# Fitting a minibinder to a gamma-glutamylcyclotransferase family protein

The surface we are covering is a patchwork of loops, helices and strands. It offers aromatic rings, leucines and a proline to rest against, along with exposed backbone and neighbouring acidic side chains. It belongs to a gamma-glutamylcyclotransferase family protein from Syntrophomonadaceae.

The target, possibly one domain of that protein: MIRVFVYGTLMRGGHYHQQFLTGHKFLGNGVISGYALYGLGSYPGVVPEKGEQVRGEVYGIDWKTLHKIDILEDNGSLYNRKRVRVVMADGRTTRAYVYVWNGPVRLEDRVAYEDQPWSG

Our starting minibinder, 91 residues long: ENLKERAEKIIEKVKKLDPNPDFGIRVFRVHSAIYLLAHYEELTEEQRKKAEEANKKIEKVEKLVNEGKIEEAKKEFEKLIKEVEELLKEI

The predicted pose of the binder on its target:
Amino acid sequence: MIRVFVYGTLMRGGHYHQQFLTGHKFLGNGVISGYALYGLGSYPGVVPEKGEQVRGEVYGIDWKTLHKIDILEDNGSLYNRKRVRVVMADGRTTRAYVYVWNGPVRLEDRVAYEDQPWSG
Amino acid sequence: ENLKERAEKIIEKVKKLDPNPDFGIRVFRVHSAIYLLAHYEELTEEQRKKAEEANKKIEKVEKLVNEGKIEEAKKEFEKLIKEVEELLKEI
């Protein structure tokens, strides 16, 4: 089972959730540290930023679904897939893939932890 | 590789490569290309306005998709790709 941490359009209620994650196991809410969340217009991205955190959801998926998400996120170009440690809502730690934005951000578009999860 | 060059590659990929015919993914990638272009430091004021207008138009395409107006969305999307290509040639 492959784990993915999603923080934007792939979350429940998000634009791409049904297309990519329907039928896959929801493992719980979680938080990653060392990343900040930014709005990029109609969708968000996370970038490395010391002292910041991002709220999101963790799903168990297969390799076929991971490949589809790689295509959605243009992995290696728009986003880079990375492995991260996620602190789950129940306190356990797990490892999951996250898609890290590989482009510019504006400081005023940062979404403070208190305003997360992203609602876009 | 500067943000204009990255945007160009995204647009070319969307037009030339179709390993995934999913319209929603094409829209997302073009939106990202426009975002990158709008941040390109070498734009003139007029070119920046065009990039911002393109951003509003791709958001409108996304809204049409969300409303289930897929054929209208596709028509607007094709017009928008041509506008973005013309802007890229100016730069």

The binder's second helix makes most of the contact, supported by the first and third. All the structures and binding outcomes we discuss come from computation, and none has been measured. Each candidate makes changes to the binder that is best so far, the current lead, and is compared with it.

## Candidate 1: p.Lys13Phe, p.Arg29Ala, p.Tyr35Trp, p.Leu36Ile

This candidate is predicted to bind far more weakly. In the starting binder, Lys13 and Arg29 form salt bridges with target Asp74, while Tyr35 and Leu36 rest against target Trp101 and Pro104. Disturbing both patches may be too much, but the variant has no reliable placement to inspect.

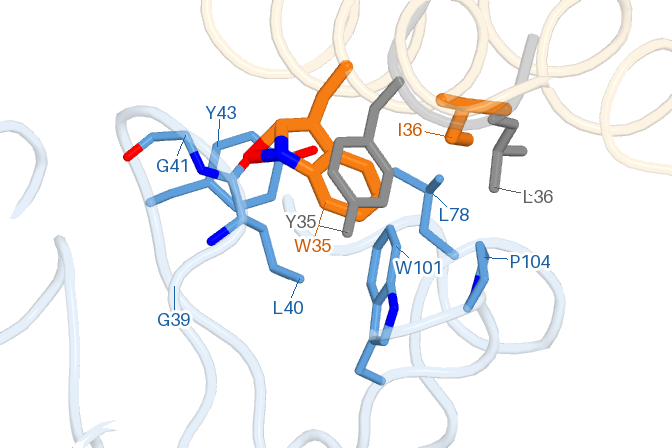
Here are p.Tyr35Trp and p.Leu36Ile near target Trp101 and Pro104, with old side chains gray, new ones orange and target residues blue. Each close-up shows one of several predicted models, with close polar atoms joined by dashes; the discussion ignores those that don't recur across predictions.

## Candidate 2: p.Arg6Glu, p.Arg29Gln, p.Glu59Ala, p.Glu62Leu

Again we get much weaker predicted binding, with the binder's position uncertain. The changes remove a charge facing target Asp74 and a side chain that hydrogen-bonds to target Ser42. They also reverse the charge of binder Arg6, which donates hydrogen bonds to the target backbone at Ser77 and Asn102, something glutamate cannot do.

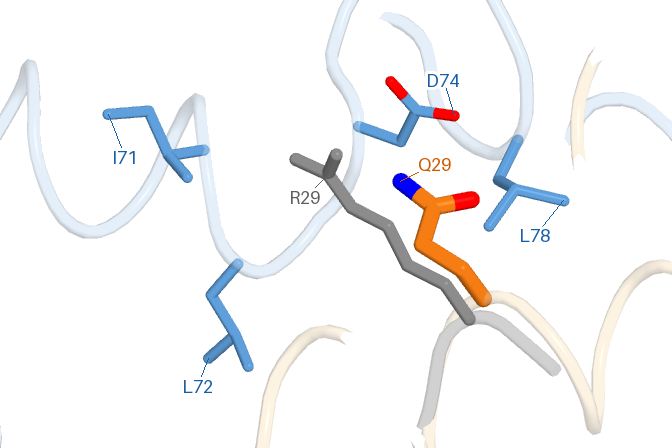
We see p.Arg29Gln, overlaid on the earlier pose, near target Ile71 and Asp74.

## Candidate 3: p.Leu3Ala, p.Ile25Phe, p.Phe28Leu

These hydrophobic swaps give a design predicted to bind far more weakly. In the current lead, Leu3 meets target Pro104, Ile25 meets target Leu72, and Phe28 meets both Leu72 and target Tyr43. Shape may matter here, though no dependable complex emerges to tell us.

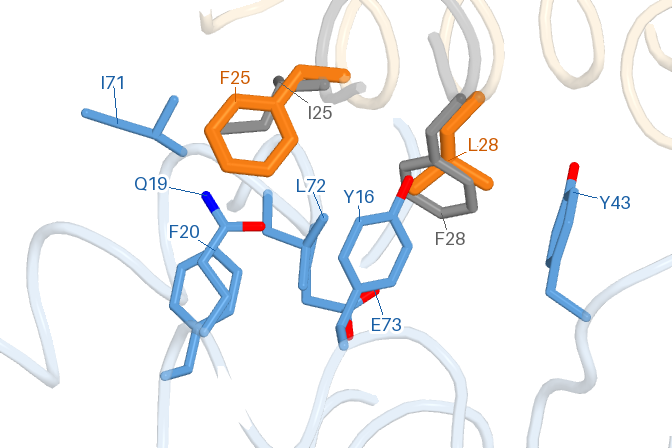
The changes p.Phe28Leu and p.Ile25Phe appear with target Phe20, Tyr43 and Leu72.

## Candidate 4: p.Ile10Leu, p.Phe28Lys, p.His39Asn

This design is predicted to bind far more tightly and becomes the current lead. Binder Lys28 lies along target Tyr16 and Leu72 and forms a salt bridge with Glu73, which phenylalanine cannot offer. Binder Leu10 and Asn39 keep their predecessors' contacts with target Leu78 and Pro104, respectively. The salt bridge is a plausible explanation, but the three changes arrive together.

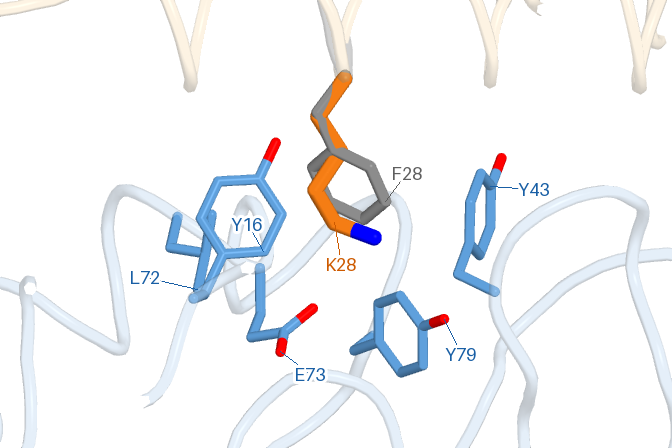
Target Tyr16, Leu72 and Glu73 are drawn around p.Phe28Lys.

## Candidate 5: p.Gly24Leu, p.Arg29Lys, p.His31Tyr

Predicted binding is much weaker. In the current lead, Gly24's backbone hydrogen-bonds to target Tyr16, Arg29 engages target Ile71 and Asp74, and His31 sits against target Ser42 and Tyr43. The variant cannot be placed with confidence, so the cause stays open.

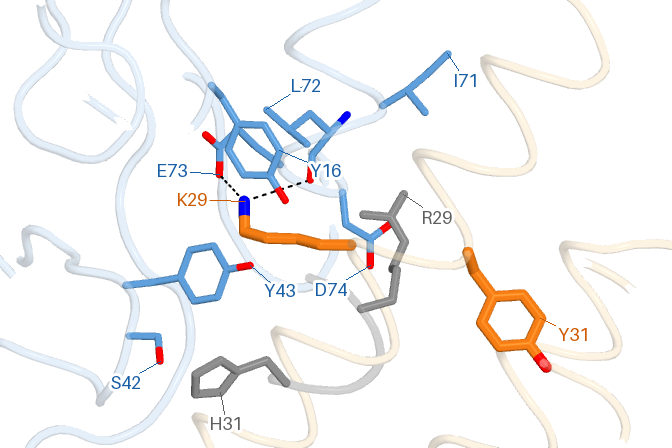
Here are p.Arg29Lys and p.His31Tyr with target Ser42, Tyr43 and Asp74.

## Candidate 6: p.Gly24Leu, p.His31Tyr, p.Ser32Phe

This combination, too, is predicted to bind far more weakly, and its geometry is unresolved. All three residues grow, and binder Ser32 gives up a hydroxyl that hydrogen-bonds to target Tyr43. Crowding is one possibility.

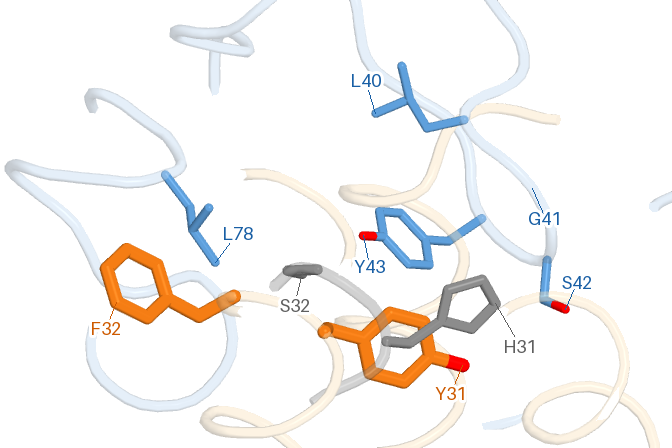
Overlaid on the earlier pose, p.Ser32Phe and p.His31Tyr appear beside target Leu40, Tyr43 and Leu78.

## Candidate 7: p.Arg6Glu, p.Lys28Met, p.Leu36Lys, p.Asn39Lys

The prediction is for much weaker binding. Methionine cannot keep the salt bridge to target Glu73, binder Arg6 is gone, and lysines replace residues resting on target Trp101 or Pro104. Any of these could hurt, and we have no trustworthy structure to separate them.

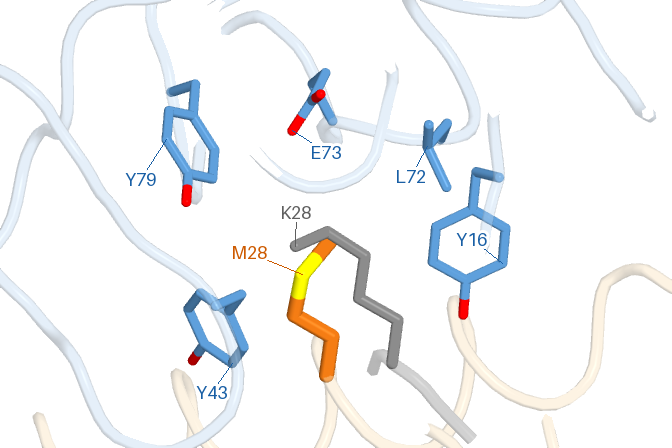
We see p.Lys28Met among target Tyr16, Leu72 and Glu73.

## Candidate 8: p.Arg6Ser, p.Glu59Ser

With these serines, the design is predicted to bind more weakly. Neither holds a lasting contact, although binder His31 gains a hydrogen bond to target Ser42. Since binder Glu59 only grazes the target, losing Arg6's bonds to the target backbone is the likelier cost.

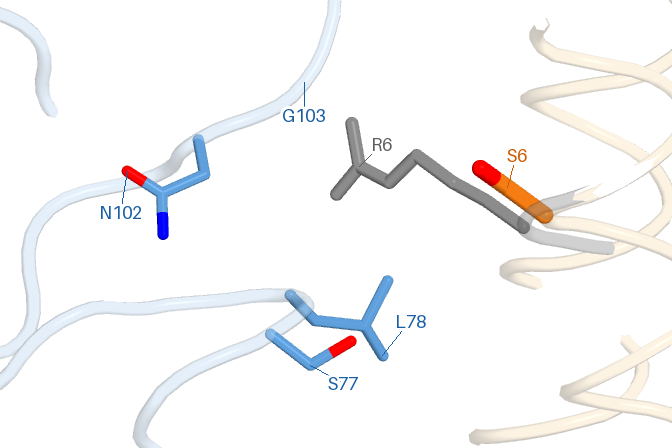
The change p.Arg6Ser appears beside target Ser77 and Asn102.

## Candidate 9: p.Arg6Glu, p.Lys28Arg, p.Glu59His, p.Asn66Leu

Here predicted binding weakens sharply. Binder Arg28 keeps the bridge to target Glu73 and adds hydrogen bonds to Thr9 and Tyr79. But the binder loses Arg6's bonds, Asn66's bond to target His15 and Ser32's backbone bond to target Tyr43. New contacts at one position need not improve the whole interface.

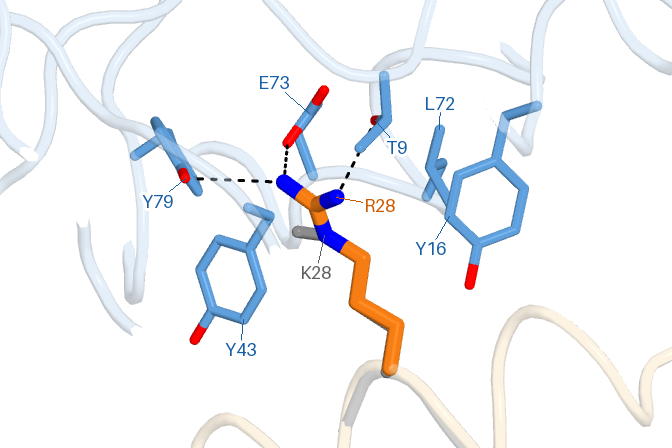
Target Thr9, Glu73 and Tyr79 are drawn around p.Lys28Arg.

## Candidate 10: p.Gly24Leu, p.Ser32Phe

This candidate is predicted to bind more tightly, so both changes go forward. Binder Phe32 trades serine's hydrogen bonds for contact with target Leu40, Tyr43, Leu78, Tyr79 and Trp101, a largely hydrophobic pocket that should suit a ring. Binder Leu24 keeps the backbone bond to target Tyr16 and adds packing there. Candidate 6 differs only by p.His31Tyr, so that change accounts for its loss in that setting.

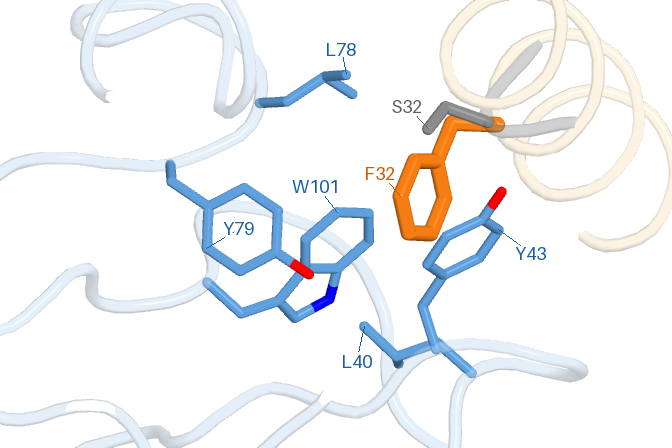
Here is p.Ser32Phe among target Leu40, Tyr43, Leu78, Tyr79 and Trp101.

## Candidate 11: p.Arg6Lys, p.Lys13Leu, p.His31Lys

We get a design predicted to bind far more weakly. Binder Lys6 keeps arginine's charge but none of its steady contacts. Binder Leu13 loses the salt bridge to target Asp74, and Lys31 loses a hydrogen bond to the backbone of target Leu40. These losses probably add up.

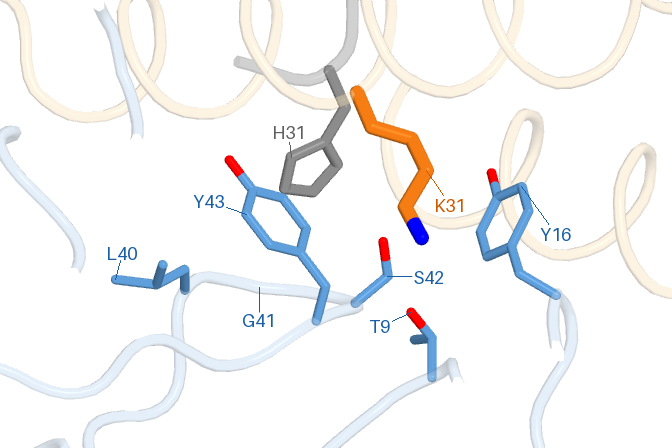
We see p.His31Lys beside target Leu40, Ser42 and Tyr43.

## Candidate 12: p.Leu24Asn, p.Arg29Lys, p.Phe32Lys

Weaker binding is predicted. Binder Asn24 adds a hydrogen bond to target Gln19, and Lys29 retains the bridge to target Asp74. Binder Lys32, however, loses target Leu40 and brings a charge into the hydrophobic pocket, which may be the main penalty.

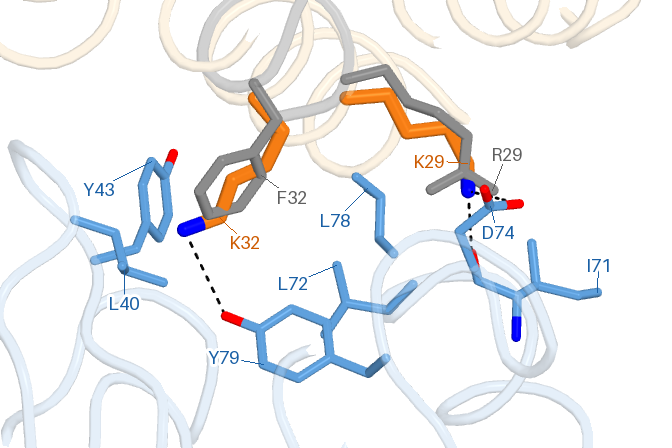
The changes p.Phe32Lys and p.Arg29Lys appear with target Tyr43, Asp74 and Leu78.

## Candidate 13: p.Arg29Lys, p.His31Tyr

With just this pair, the binder is predicted to bind far more weakly. In the current lead, Arg29 bonds to the target backbone at Ile71 and Leu72, and His31 does so at Leu40. The variant finds no convincing placement, so contacts cannot explain the drop.

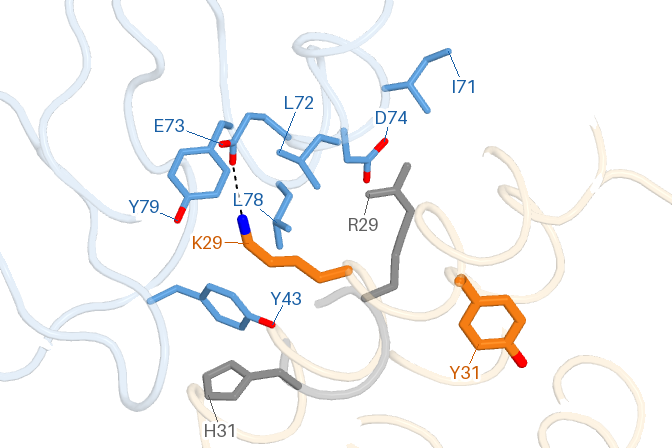
Target Tyr43, Ile71 and Asp74 accompany p.Arg29Lys and p.His31Tyr.

## Candidate 14: p.Leu10Ile, p.Phe32Trp, p.Asn66Ala

Predicted binding falls steeply. Binder Trp32 leaves target Leu40 and Tyr43 for Leu72 and Glu73, suggesting that the larger ring fits the pocket poorly. Binder Ala66 also loses the hydrogen bond to target His15, while Ile10 still touches target Leu78.

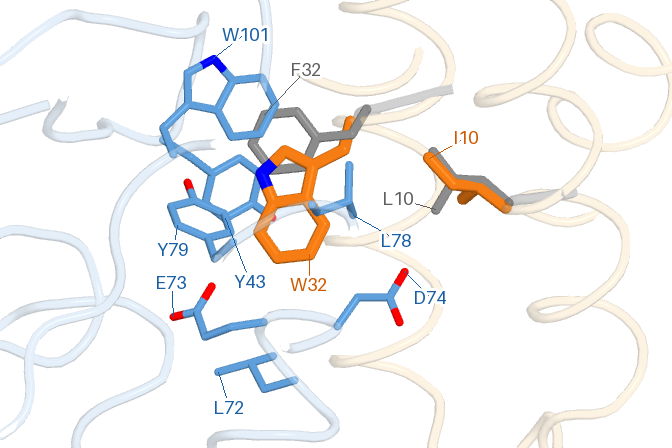
Here are p.Phe32Trp and p.Leu10Ile near target Leu72, Leu78 and Trp101.

## Candidate 15: p.Asn20Asp, p.Pro21Asp, p.Arg29Lys, p.His31Tyr

This one is predicted to bind more tightly, and all four changes enter the current lead. Binder Tyr31 hydrogen-bonds to the target backbone at Ser42 as well as Leu40, while Lys29 holds target Ile71 and Asp74.

Compare candidate 13: adding the two loop aspartates reverses the outcome. Yet binder Asp20 makes no lasting contact, and Asp21 only brushes target Gln19. They might stabilize the start of the second helix, where negative charge is generally favorable, but the contacts do not establish that.

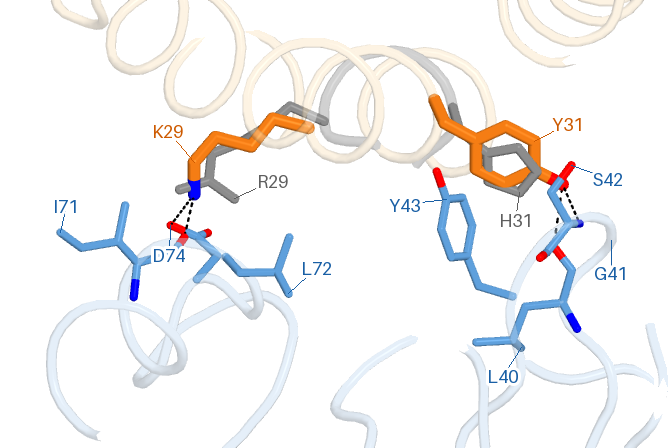
We see p.His31Tyr and p.Arg29Lys with target Leu40, Ser42, Ile71 and Asp74.

## Candidate 16: p.Phe32Tyr, p.Tyr35Arg

Much weaker binding is predicted. Binder Tyr32 gains a hydrogen bond to target Tyr79 but loses Leu40, and binder Arg35 gives up target Trp101 and Pro104. The binder's Leu3 and Arg6 lose their contacts too, suggesting that this whole edge loosens.

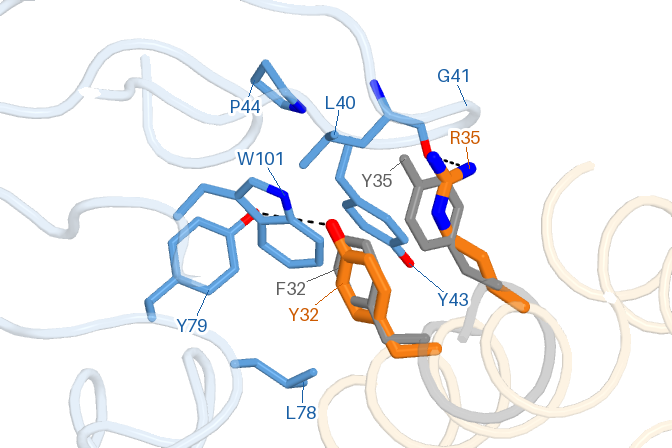
Target Leu40, Tyr79 and Trp101 are drawn with p.Phe32Tyr and p.Tyr35Arg.

## Candidate 17: p.Leu3Tyr, p.Tyr31Thr

This design is predicted to bind more weakly. Binder Tyr3 still rests on target Pro104, but Thr31 keeps only target Tyr43. Threonine is probably too short to make the bonds to the target backbone at Leu40 and Ser42.

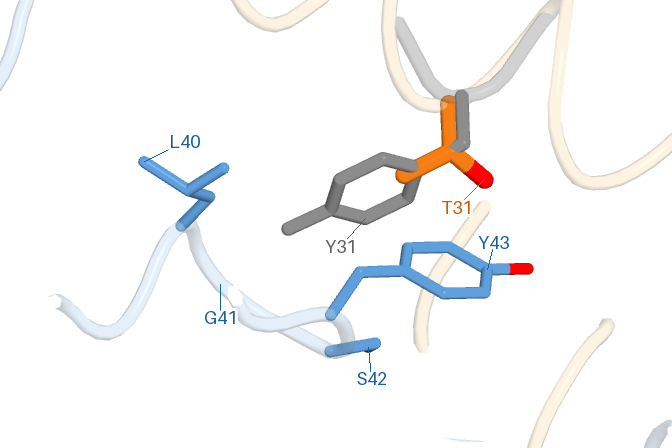
The change p.Tyr31Thr appears beside target Leu40, Gly41, Ser42 and Tyr43.

## What this target wants

Our best design is candidate 15, which also carries the changes from candidates 4 and 10. Its interface is modelled with confidence, and it is predicted to bind far more tightly than the start.

Its sequence: ENLKERAEKLIEKVKKLDPDDDFLIRVKKVYFAIYLLANYEELTEEQRKKAEEANKKIEKVEKLVNEGKIEEAKKEFEKLIKEVEELLKEI

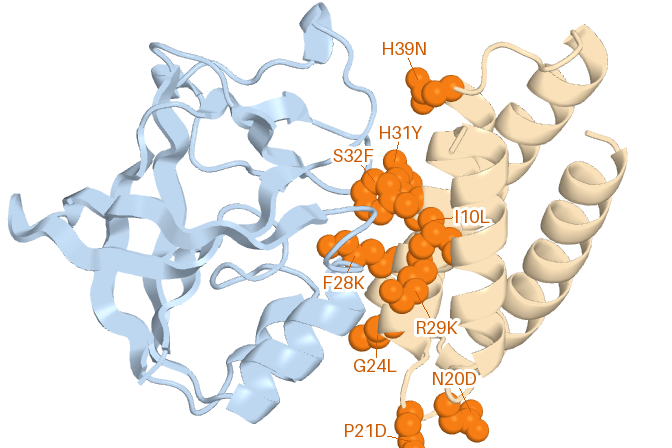
The final complex shows the target in pale blue and the binder in pale orange, with side chains that differ from the start as orange spheres.

The predictions favor an aromatic centre on the binder's second helix: Phe32 in the hydrophobic pocket, Tyr35 against target Trp101 and Pro104, and Tyr31 along the target loop from Leu40 to Tyr43. Nearby, binder Leu24 covers target Tyr16, and Ile25 meets target Phe20, Ile71 and Leu72.

Around that centre, they favor positive side chains, with binder Lys28 facing target Glu73 and Lys13 and Lys29 facing target Asp74. They also favor keeping binder Arg6 for the target backbone, while the third helix retains polar Glu62 and Asn66 for target Ser42 and His15.

Most of this evidence comes from grouped changes. Within that limit, the predictions argue against replacing binder Arg6 or Tyr35, removing the charges that face the acidic patch, or putting lysine, tryptophan or tyrosine at position 32. And they favor Lys29 with Tyr31 only when the binder's loop aspartates come along.